Our target is an ABM domain-containing protein from Archaea, possibly just one domain of it. The site we are looking at combines strands, neighbouring helices and a loop rich in glycine and proline.

Here is the target: MNSVKDSLWLETVVCSARKGVDARLERMLEARQEMRRRTEGCVRAWVSRSMDGQPMFLLQAIYEDQESWHRSAKRVADELDSRDGGIETLLGGPPLVGIFSLDPSNLDLGKA

And here is the starting binder, a nanobody: EVQLQESGGGLVQAGGSLRLSCAASGSLSEYAQVGWYRQAPGKQREVVAVISFYIPPFYVDSVKGRFTISRDNAKNTVYLQMNSLKPEDTAVYYCNVGTSDNLGSFEWGKGTLVTVSS

Folding the sequences together gives this model.
Amino acid sequence: MNSVKDSLWLETVVCSARKGVDARLERMLEARQEMRRRTEGCVRAWVSRSMDGQPMFLLQAIYEDQESWHRSAKRVADELDSRDGGIETLLGGPPLVGIFSLDPSNLDLGKA
Amino acid sequence: EVQLQESGGGLVQAGGSLRLSCAASGSLSEYAQVGWYRQAPGKQREVVAVISFYIPPFYVDSVKGRFTISRDNAKNTVYLQMNSLKPEDTAVYYCNVGTSDNLGSFEWGKGTLVTVSS
């Protein structure tokens, strides 16, 4: 039975900006997702803003495997967080972070 | 499921330091988020520090610059280094991990008591 080993890895982050810094947080989040998209093993990465106008953001990224997930996190830390201090000083509270299995058939990856 | 066991709590004088450890029964590298929370007598449990792969560590404002969270995936252990301790830091400290099945779902340790005397 194909199970977790055949699954893609979906990382989900929900976070909120402190007052007055939502545009700056959004730009920093997009830079991180761009770095992830350029890193081997990251299938997709994006940022979404809450529909209700609140300074709340959803980040999602899809990875081929666990190693790819960790590789992207390390690259972001080494190349972006070291330069701009990381996003945590802009957050209004702790982020929520989860990692989920994703069946490749739910993601049209150019299947034949 | 993971089981978590905290250690390193105790009695310390204000200005002192303690290092808390949280040993996990399974691989910590599988979890996106690990944290330390605390509960003072008569109060609600509150976040202290959270570490993940996406974001540099988050700290509650009252501990910034004094506390440091870290994880050692090879040892399946999470640490909380607590420096410049204050009486207000007195609490039971809990570690947790965010489970991979649900956003915001956590597994918790049993806690370790930290008492800071003036």
């Amino acid at each position: 039975m194909n199970s977790v080993k055949d699954s893609l890895w979906l990382e989900t982050v929900v976070c909120s900006a402190r007052k007055g810094v939502d545009a700056r947080l959004e730009r920093m989040l997009e830079a991180r997702q761009e770095m992830r998209r350029r890193t081997e093993g990251c299938v997709r990465a994006w940022v979404s803003r809450s529909m209700d106008g609140q300074p709340m953001f959803l980040l999602q990224a899809i990875y081929e495997d666990q190693e790819s997930w960790h590789r992207s996190a390390k690259r972001v830390a080494d190349e972006l967080d070291s330069r701009d201090g990381g996003i945590e000083t802009l957050l209004g509270g702790p982020p929520l972070v989860g990692i989920f299995s994703l069946d490749p058939s739910n993601l049209d990856l150019g299947k034949a | 499921e993971v089981q978590l066991q905290e250690s390193g709590g105790g009695l310390v004088q204000a200005g002192g330091s303690l290092r808390l450890s949280c040993a996990a029964s399974g691989s910590l590298s599988e979890y996106a988020q690990v944290g330390w929370y605390r509960q003072a007598p008569g109060k609600q449990r509150e976040v202290v520090a959270v570490i993940s792969f996406y974001i540099p560590p988050f700290y509650v404002d009252s501990v910034k610059g004094r506390f440091t969270i870290s994880r050692d995936n090879a040892k399946n252990t999470v640490y909380l280094q607590m420096n410049s301790l204050k009486p207000e830091d007195t609490a039971v400290y809990y570690c947790n991990v965010g489970t991979s099945d649900n956003l915001g779902s956590f597994e918790w340790g049993k806690g370790t008591l930290v008492t800071v005397s003036s």

Residues are numbered sequentially along each chain. Every structure here is predicted, and every statement about binding is inferred from those predictions, with nothing measured.

At the outset, the binder's CDR1 and CDR3 loops meet the strand around target Val97, while CDR2 spreads from target Trp69 to Pro94. We compare each candidate with the current lead, the best design so far.

## Candidate 1

We begin with binder Tyr31 to Ile, Phe58 to Lys and Ser100 to Leu. Phe58 rests on the target loop at Leu91, Gly93, Pro94 and Pro95, while the other two only graze the target.

This is expected to be a much weaker binder. It cannot be placed reliably on the target. A charge may suit that nonpolar loop poorly, but any of the three mutations could be responsible.

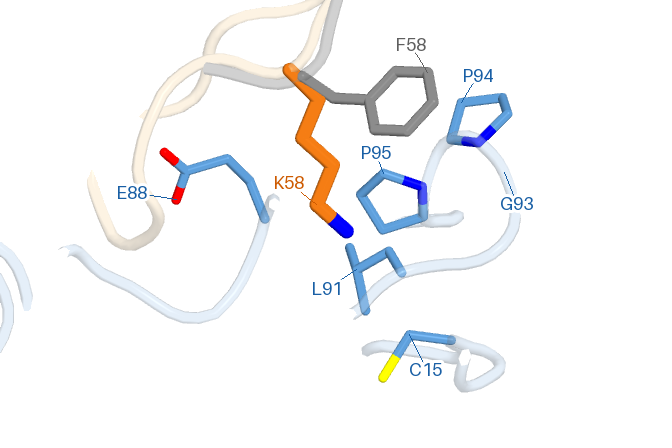
Phe58 to Lys, overlaid on the earlier pose, with the old side chain gray, the new one orange, and target residues including Leu91, Pro94 and Pro95 blue. Each close-up shows one of several predicted models, with close polar atoms joined by dashes; a bond that most other predictions lack is treated as absent in the text.

## Candidate 2

Now take binder Tyr54 to Asp and Phe58 to Trp. Tyr54 lies against target Glu11, Val13, Gln33, Arg36 and Leu59, and Phe58 covers the loop.

The result is a better predicted binder, and it becomes the current lead. Asp54 forms a salt bridge with target Arg36, though it sits near the like charge of Glu11. Trp58 keeps the loop contacts, reaches target Glu88 and hydrogen bonds to the Gly93 backbone, which a phenylalanine ring cannot do. Either mutation, or both, may explain the gain.

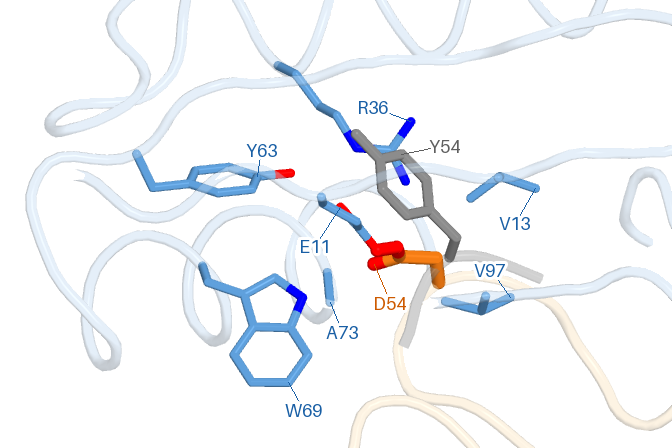
Tyr54 to Asp, with target Glu11, Val13 and Arg36.

## Candidate 3

Next come binder Glu30 to Asp and Gln33 to Thr. Glu30 brushes target Gln66 and Ile99. Gln33 hydrogen bonds to the target's Pro95 backbone and leans on Val97.

The pair is predicted to weaken binding sharply. Asp30 gains a hydrogen bond to target Gln66, but Thr33 keeps only the Val97 contact, and binder Ala32 loses target Ile99. Threonine is probably too short to reach the backbone.

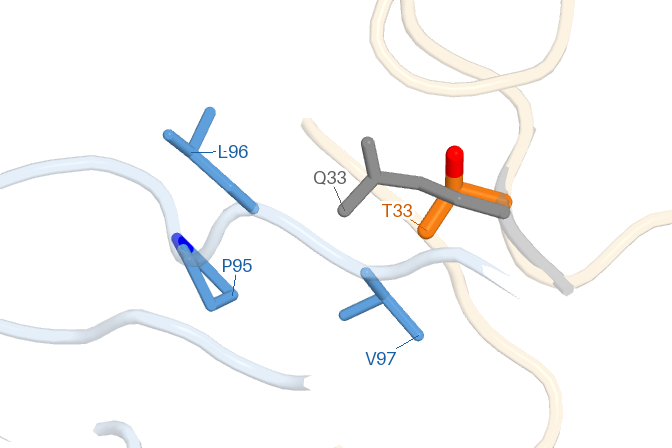
Gln33 to Thr, beside target Pro95, Leu96 and Val97.

## Candidate 4

Here binder Gln33 to Thr is paired with Gly98 to Arg. Gln33 holds the target's Pro95 backbone, whereas the binder's Gly98 has no lasting contact.

We get a far poorer predicted binder, with no dependable pose. Losing the glutamine's hydrogen bond is one plausible cause, and crowding by arginine is another.

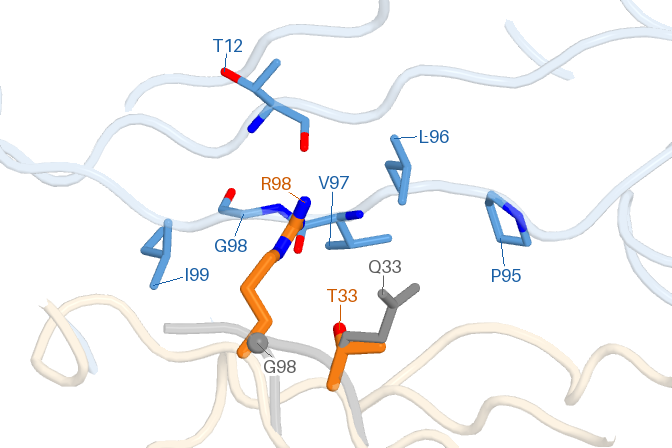
Gly98 to Arg and Gln33 to Thr, overlaid on the earlier pose, with target Thr12 and Pro95 through Ile99.

## Candidate 5

This candidate combines binder Glu30 to Asp, Gln33 to Thr and Gly98 to Arg. Of the old residues, only Gln33 engages firmly, at target Pro95 and Val97.

It is expected to be a much weaker binder. Its placement is uncertain, so we have no new contacts to read, though the recurring Thr33 is a suspect.

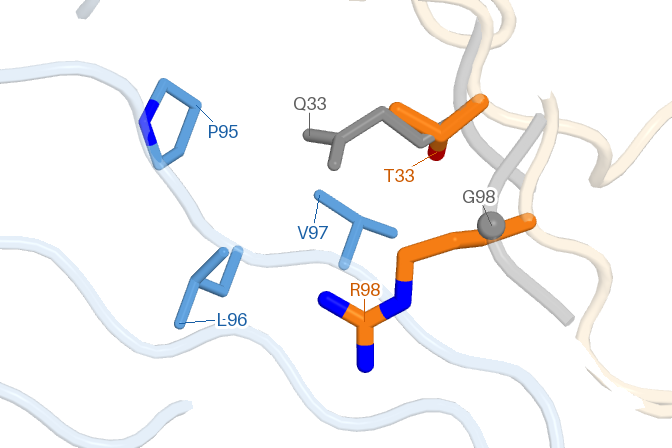
Gln33 to Thr and Gly98 to Arg, overlaid on the earlier pose, near target Pro95 through Val97.

## Candidate 6

Consider binder Glu30 to Asp with Phe106 to Trp. Both old residues make glancing contacts, Glu30 with target Gln66 and Ile99, and Phe106 with target Leu96.

These mutations are predicted to weaken binding. Asp30 hydrogen bonds to target Gln66, and Trp106 finds no stable partner. The contacts do not clearly explain the loss, but it is milder than in candidate 3, which fits a cost from Thr33 there.

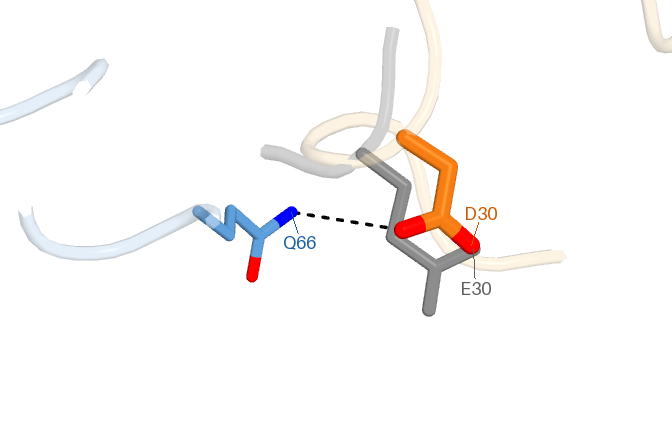
Glu30 to Asp, beside target Gln66.

## Candidate 7

We turn to binder Gln33 to Lys and Leu103 to Val. Gln33 bonds to target Pro95, and Leu103, in CDR3, sits against target Leu96 and Val97.

This is a far poorer predicted binder, and no convincing pose emerges. Both mutations alter residues that meet the same strand, so that grip may be lost.

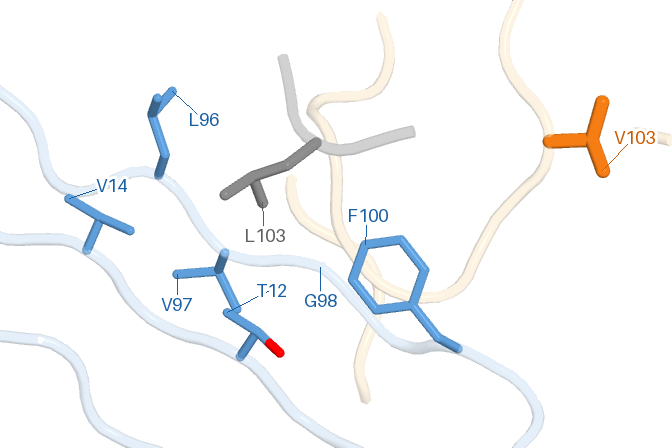
Leu103 to Val, overlaid on the earlier pose, with target Val14, Leu96 and Val97.

## Candidate 8

Now we have binder Tyr31 to Val, Ala32 to Tyr and Ser52 to Ala. In the current lead, Tyr31 has no regular partner, Ala32 touches target Trp69 and Val97 through Ile99, and Ser52 skims target Val97.

This candidate is expected to be a stronger binder, and all three mutations carry forward. Tyr32 hydrogen bonds to target Gln66 while lying against Trp69 and Ile99, and Ala52 settles onto target Val97. Binder Gln33 adds a bond to the Val97 backbone, and binder Asp54 meets target Ala73. A closer fit around the strand probably helps, though no mutation is tested alone.

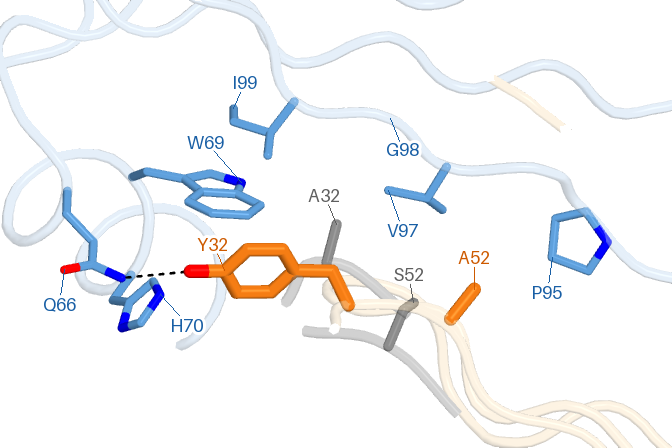
Ala32 to Tyr and Ser52 to Ala, with target Gln66, Trp69, Val97 and Ile99.

## Candidate 9

On that background come binder Glu30 to Asp, Val31 to Phe and Pro57 to Lys. Glu30 just reaches target Gln66, Pro57 just reaches target Glu88, and Val31 has no consistent contact.

Together they are predicted to weaken binding greatly, and the pose is unresolved. Such light contacts explain little, but proline may be holding CDR2 in shape.

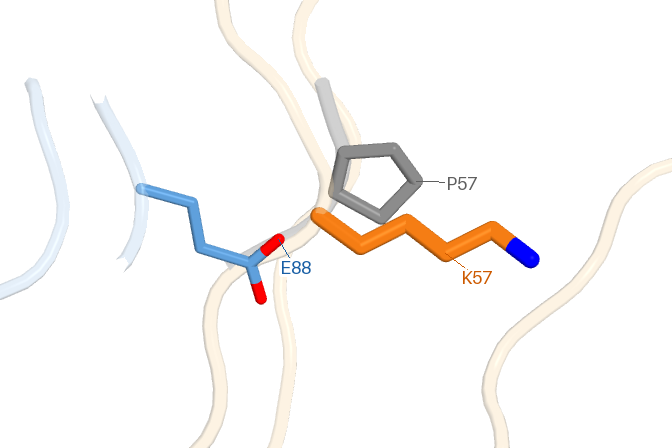
Pro57 to Lys, near target Glu88.

## Candidate 10

What about binder Glu30 to Lys and Ile55 to Gly? Glu30 grazes target Gln66, while Ile55 nestles against target Ile87 and Pro95.

The outcome is a much poorer predicted binder that cannot be positioned with confidence. Glycine removes a hydrophobic side chain and may loosen CDR2, and the charge reversal could contribute too.

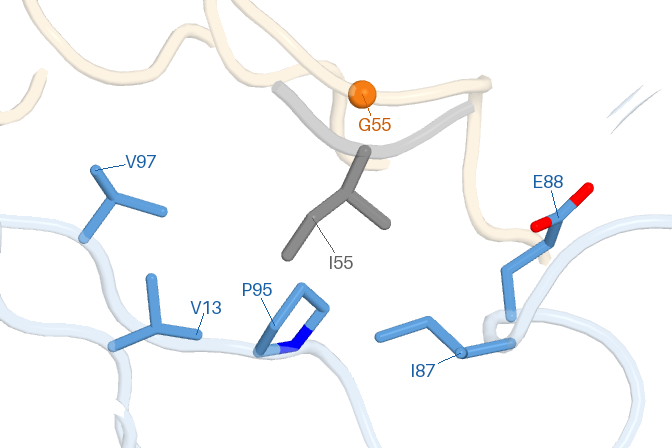
Ile55 to Gly, overlaid on the earlier pose, with target Ile87 and Pro95.

## Candidate 11

Here the binder mutations are Glu30 to Asp, Pro57 to Lys and Gly98 to Arg. The first two old residues lightly touch target Gln66 and Glu88, respectively, and the glycine has no stable contact.

This is expected to be a far weaker binder. The pose shifts: Asp30 hydrogen bonds to target His70 and Arg98 to the target's Pro95 backbone, but binder Tyr32 loses Gln66, Trp69 and Ile99. The new bonds apparently cannot make up for dislodging the tyrosine.

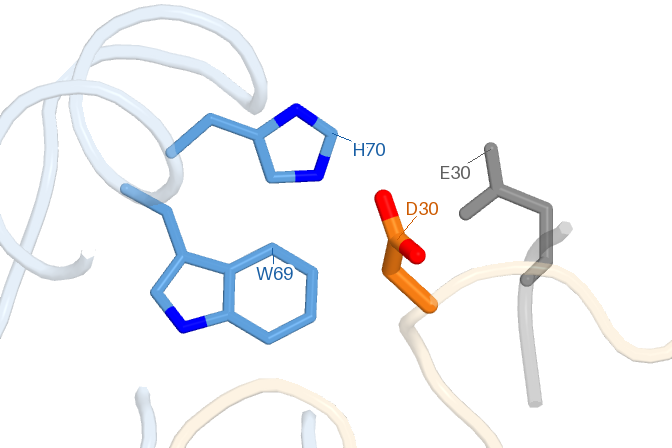
Glu30 to Asp, with the old binder overlaid on the new pose, beside target Trp69 and His70.

## Candidate 12

Next are binder Ile55 to Val, Pro56 to Val and Gly104 to Asn. Ile55 contacts target Ile87 and Pro95, Pro56 meets target Asp81 and Glu88, and Gly104 brushes target Leu96.

The combination is predicted to weaken binding substantially, leaving no trustworthy pose. Shortening isoleucine and removing a rigid proline may spoil the fit of CDR2, although Asn104 could also matter.

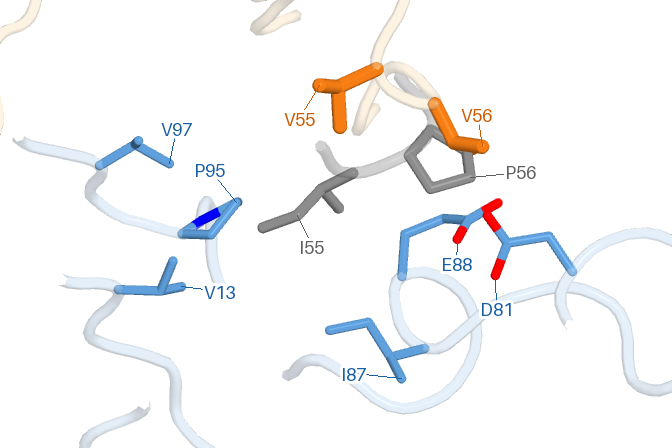
Ile55 to Val and Pro56 to Val, overlaid on the earlier pose, with target Asp81, Ile87, Glu88 and Pro95.

## Candidate 13

Take two binder neighbours, Tyr32 to Ile and Gln33 to Thr. Tyr32 hydrogen bonds to target Gln66, and Gln33 to the target backbone at Pro95 and Val97.

A far poorer predicted binder results. Ile32 still makes nonpolar contacts, but those hydrogen bonds vanish, and binder Leu103 loses target Leu96 and Val97. Packing alone seems unable to replace the polar anchors.

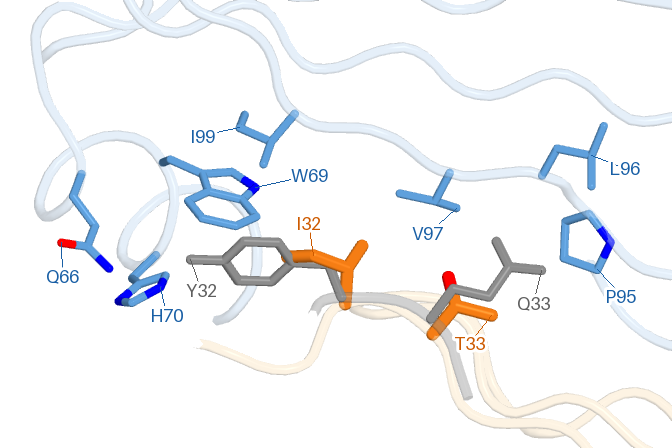
Tyr32 to Ile and Gln33 to Thr, with target Gln66, Trp69, Pro95 and Val97.

## Candidate 14

Now binder Glu30 to Asp accompanies Ser100 to Leu. Glu30 makes slight contact with target Gln66, as Ser100 does with target Ile99.

This one is expected to be a much weaker binder. Leu100 reaches target Thr12, Val14 and Leu96 through Gly98, and forms a backbone hydrogen bond with Val97. Meanwhile, binder Tyr32 loses its bond to target Gln66, and binder Ile55 and Pro56 lose target Ile87 and Asp81. The local gain seems to cost the fit elsewhere.

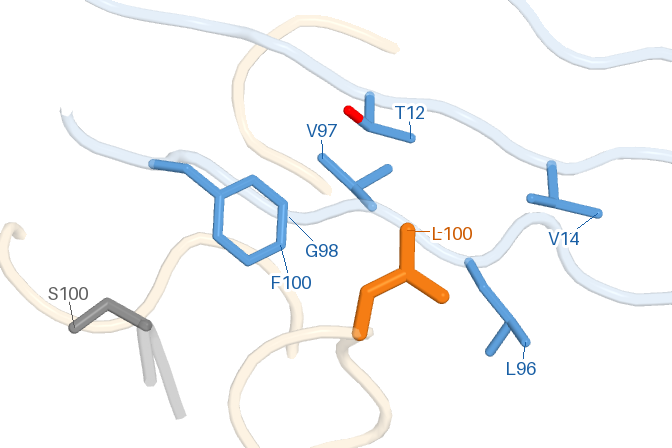
Ser100 to Leu, with the old binder overlaid on the new pose, near target Thr12, Val14, Leu96 and Val97.

## Candidate 15

We move to binder Glu30 to Ile, Tyr32 to Phe and Gly104 to Asp. Tyr32 bonds to target Gln66, which Glu30 only skims, and Gly104 grazes target Leu96.

The set is predicted to weaken binding markedly, and its pose is unreliable. Phenylalanine lacks tyrosine's hydroxyl, a plausible cost that we cannot separate from the other mutations.

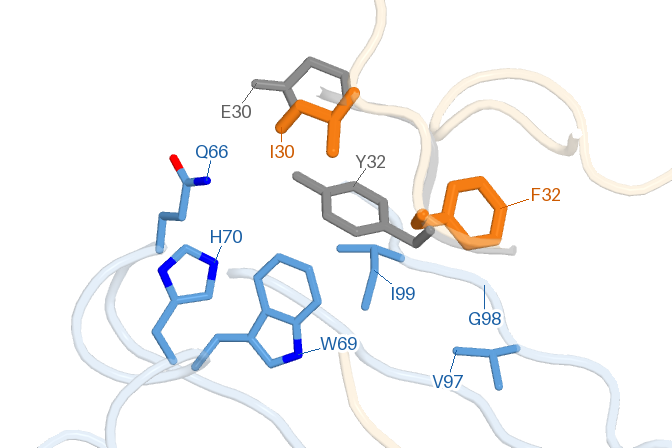
Tyr32 to Phe and Glu30 to Ile, with target Gln66, Trp69 and Ile99.

## Candidate 16

Consider binder Glu30 to Asp with Ala52 to Ile. Glu30 lightly touches target Gln66, and Ala52 rests against target Val97.

This is a much poorer predicted binder, with no settled placement. Isoleucine may be too bulky where serine and alanine fit, though every other candidate carrying Asp30 also falls behind.

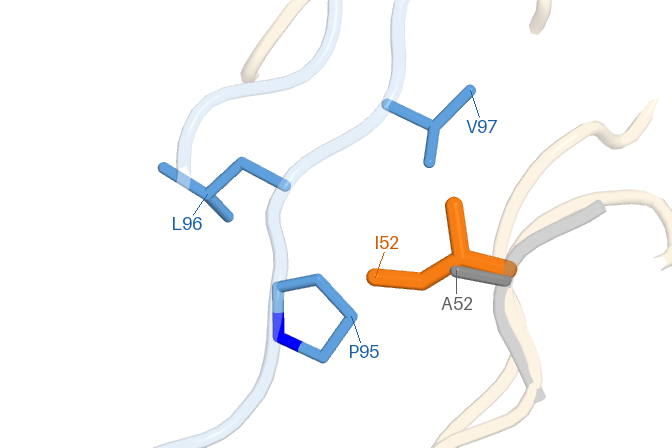
Ala52 to Ile, overlaid on the earlier pose, beside target Pro95 through Val97.

## What the predictions favor

The best design is candidate 8, which carries Tyr31 to Val, Ala32 to Tyr, Ser52 to Ala, Tyr54 to Asp and Phe58 to Trp. It is a far better predicted binder than the start, with moderate confidence in its modelled interface.

Here is its sequence: EVQLQESGGGLVQAGGSLRLSCAASGSLSEVYQVGWYRQAPGKQREVVAVIAFDIPPWYVDSVKGRFTISRDNAKNTVYLQMNSLKPEDTAVYYCNVGTSDNLGSFEWGKGTLVTVSS

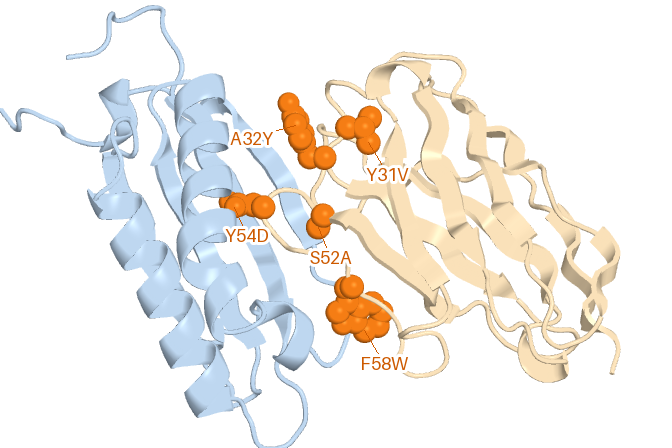
The whole final complex, with the target pale blue, the binder pale orange and the mutated side chains as orange spheres.

So what does this target want? Along its strand, the predictions favor a glutamine at binder position 33 to reach the backbone, a small side chain at 52 and a leucine at 103. At binder position 32 they favor tyrosine, offering a ring to target Trp69 and Ile99 and a hydrogen bond to Gln66.

In CDR2, they favor an acid at 54 facing target Arg36, nonpolar Ile55 and Pro56, and a large aromatic at 58 that can hydrogen bond to the target loop. Binder Phe53 against the Trp69 helix and binder Asp61 paired with target Arg18 also take part, though neither is varied.

The predictions disfavor candidates that replace binder Gln33 or Glu30, trim Ile55, remove the CDR2 prolines, or add bulk at 52, 98, 100 or 104. Those mutations all come in combinations, so individual blame remains an inference. Above all, the predictions favor new contacts that leave the existing anchors in place.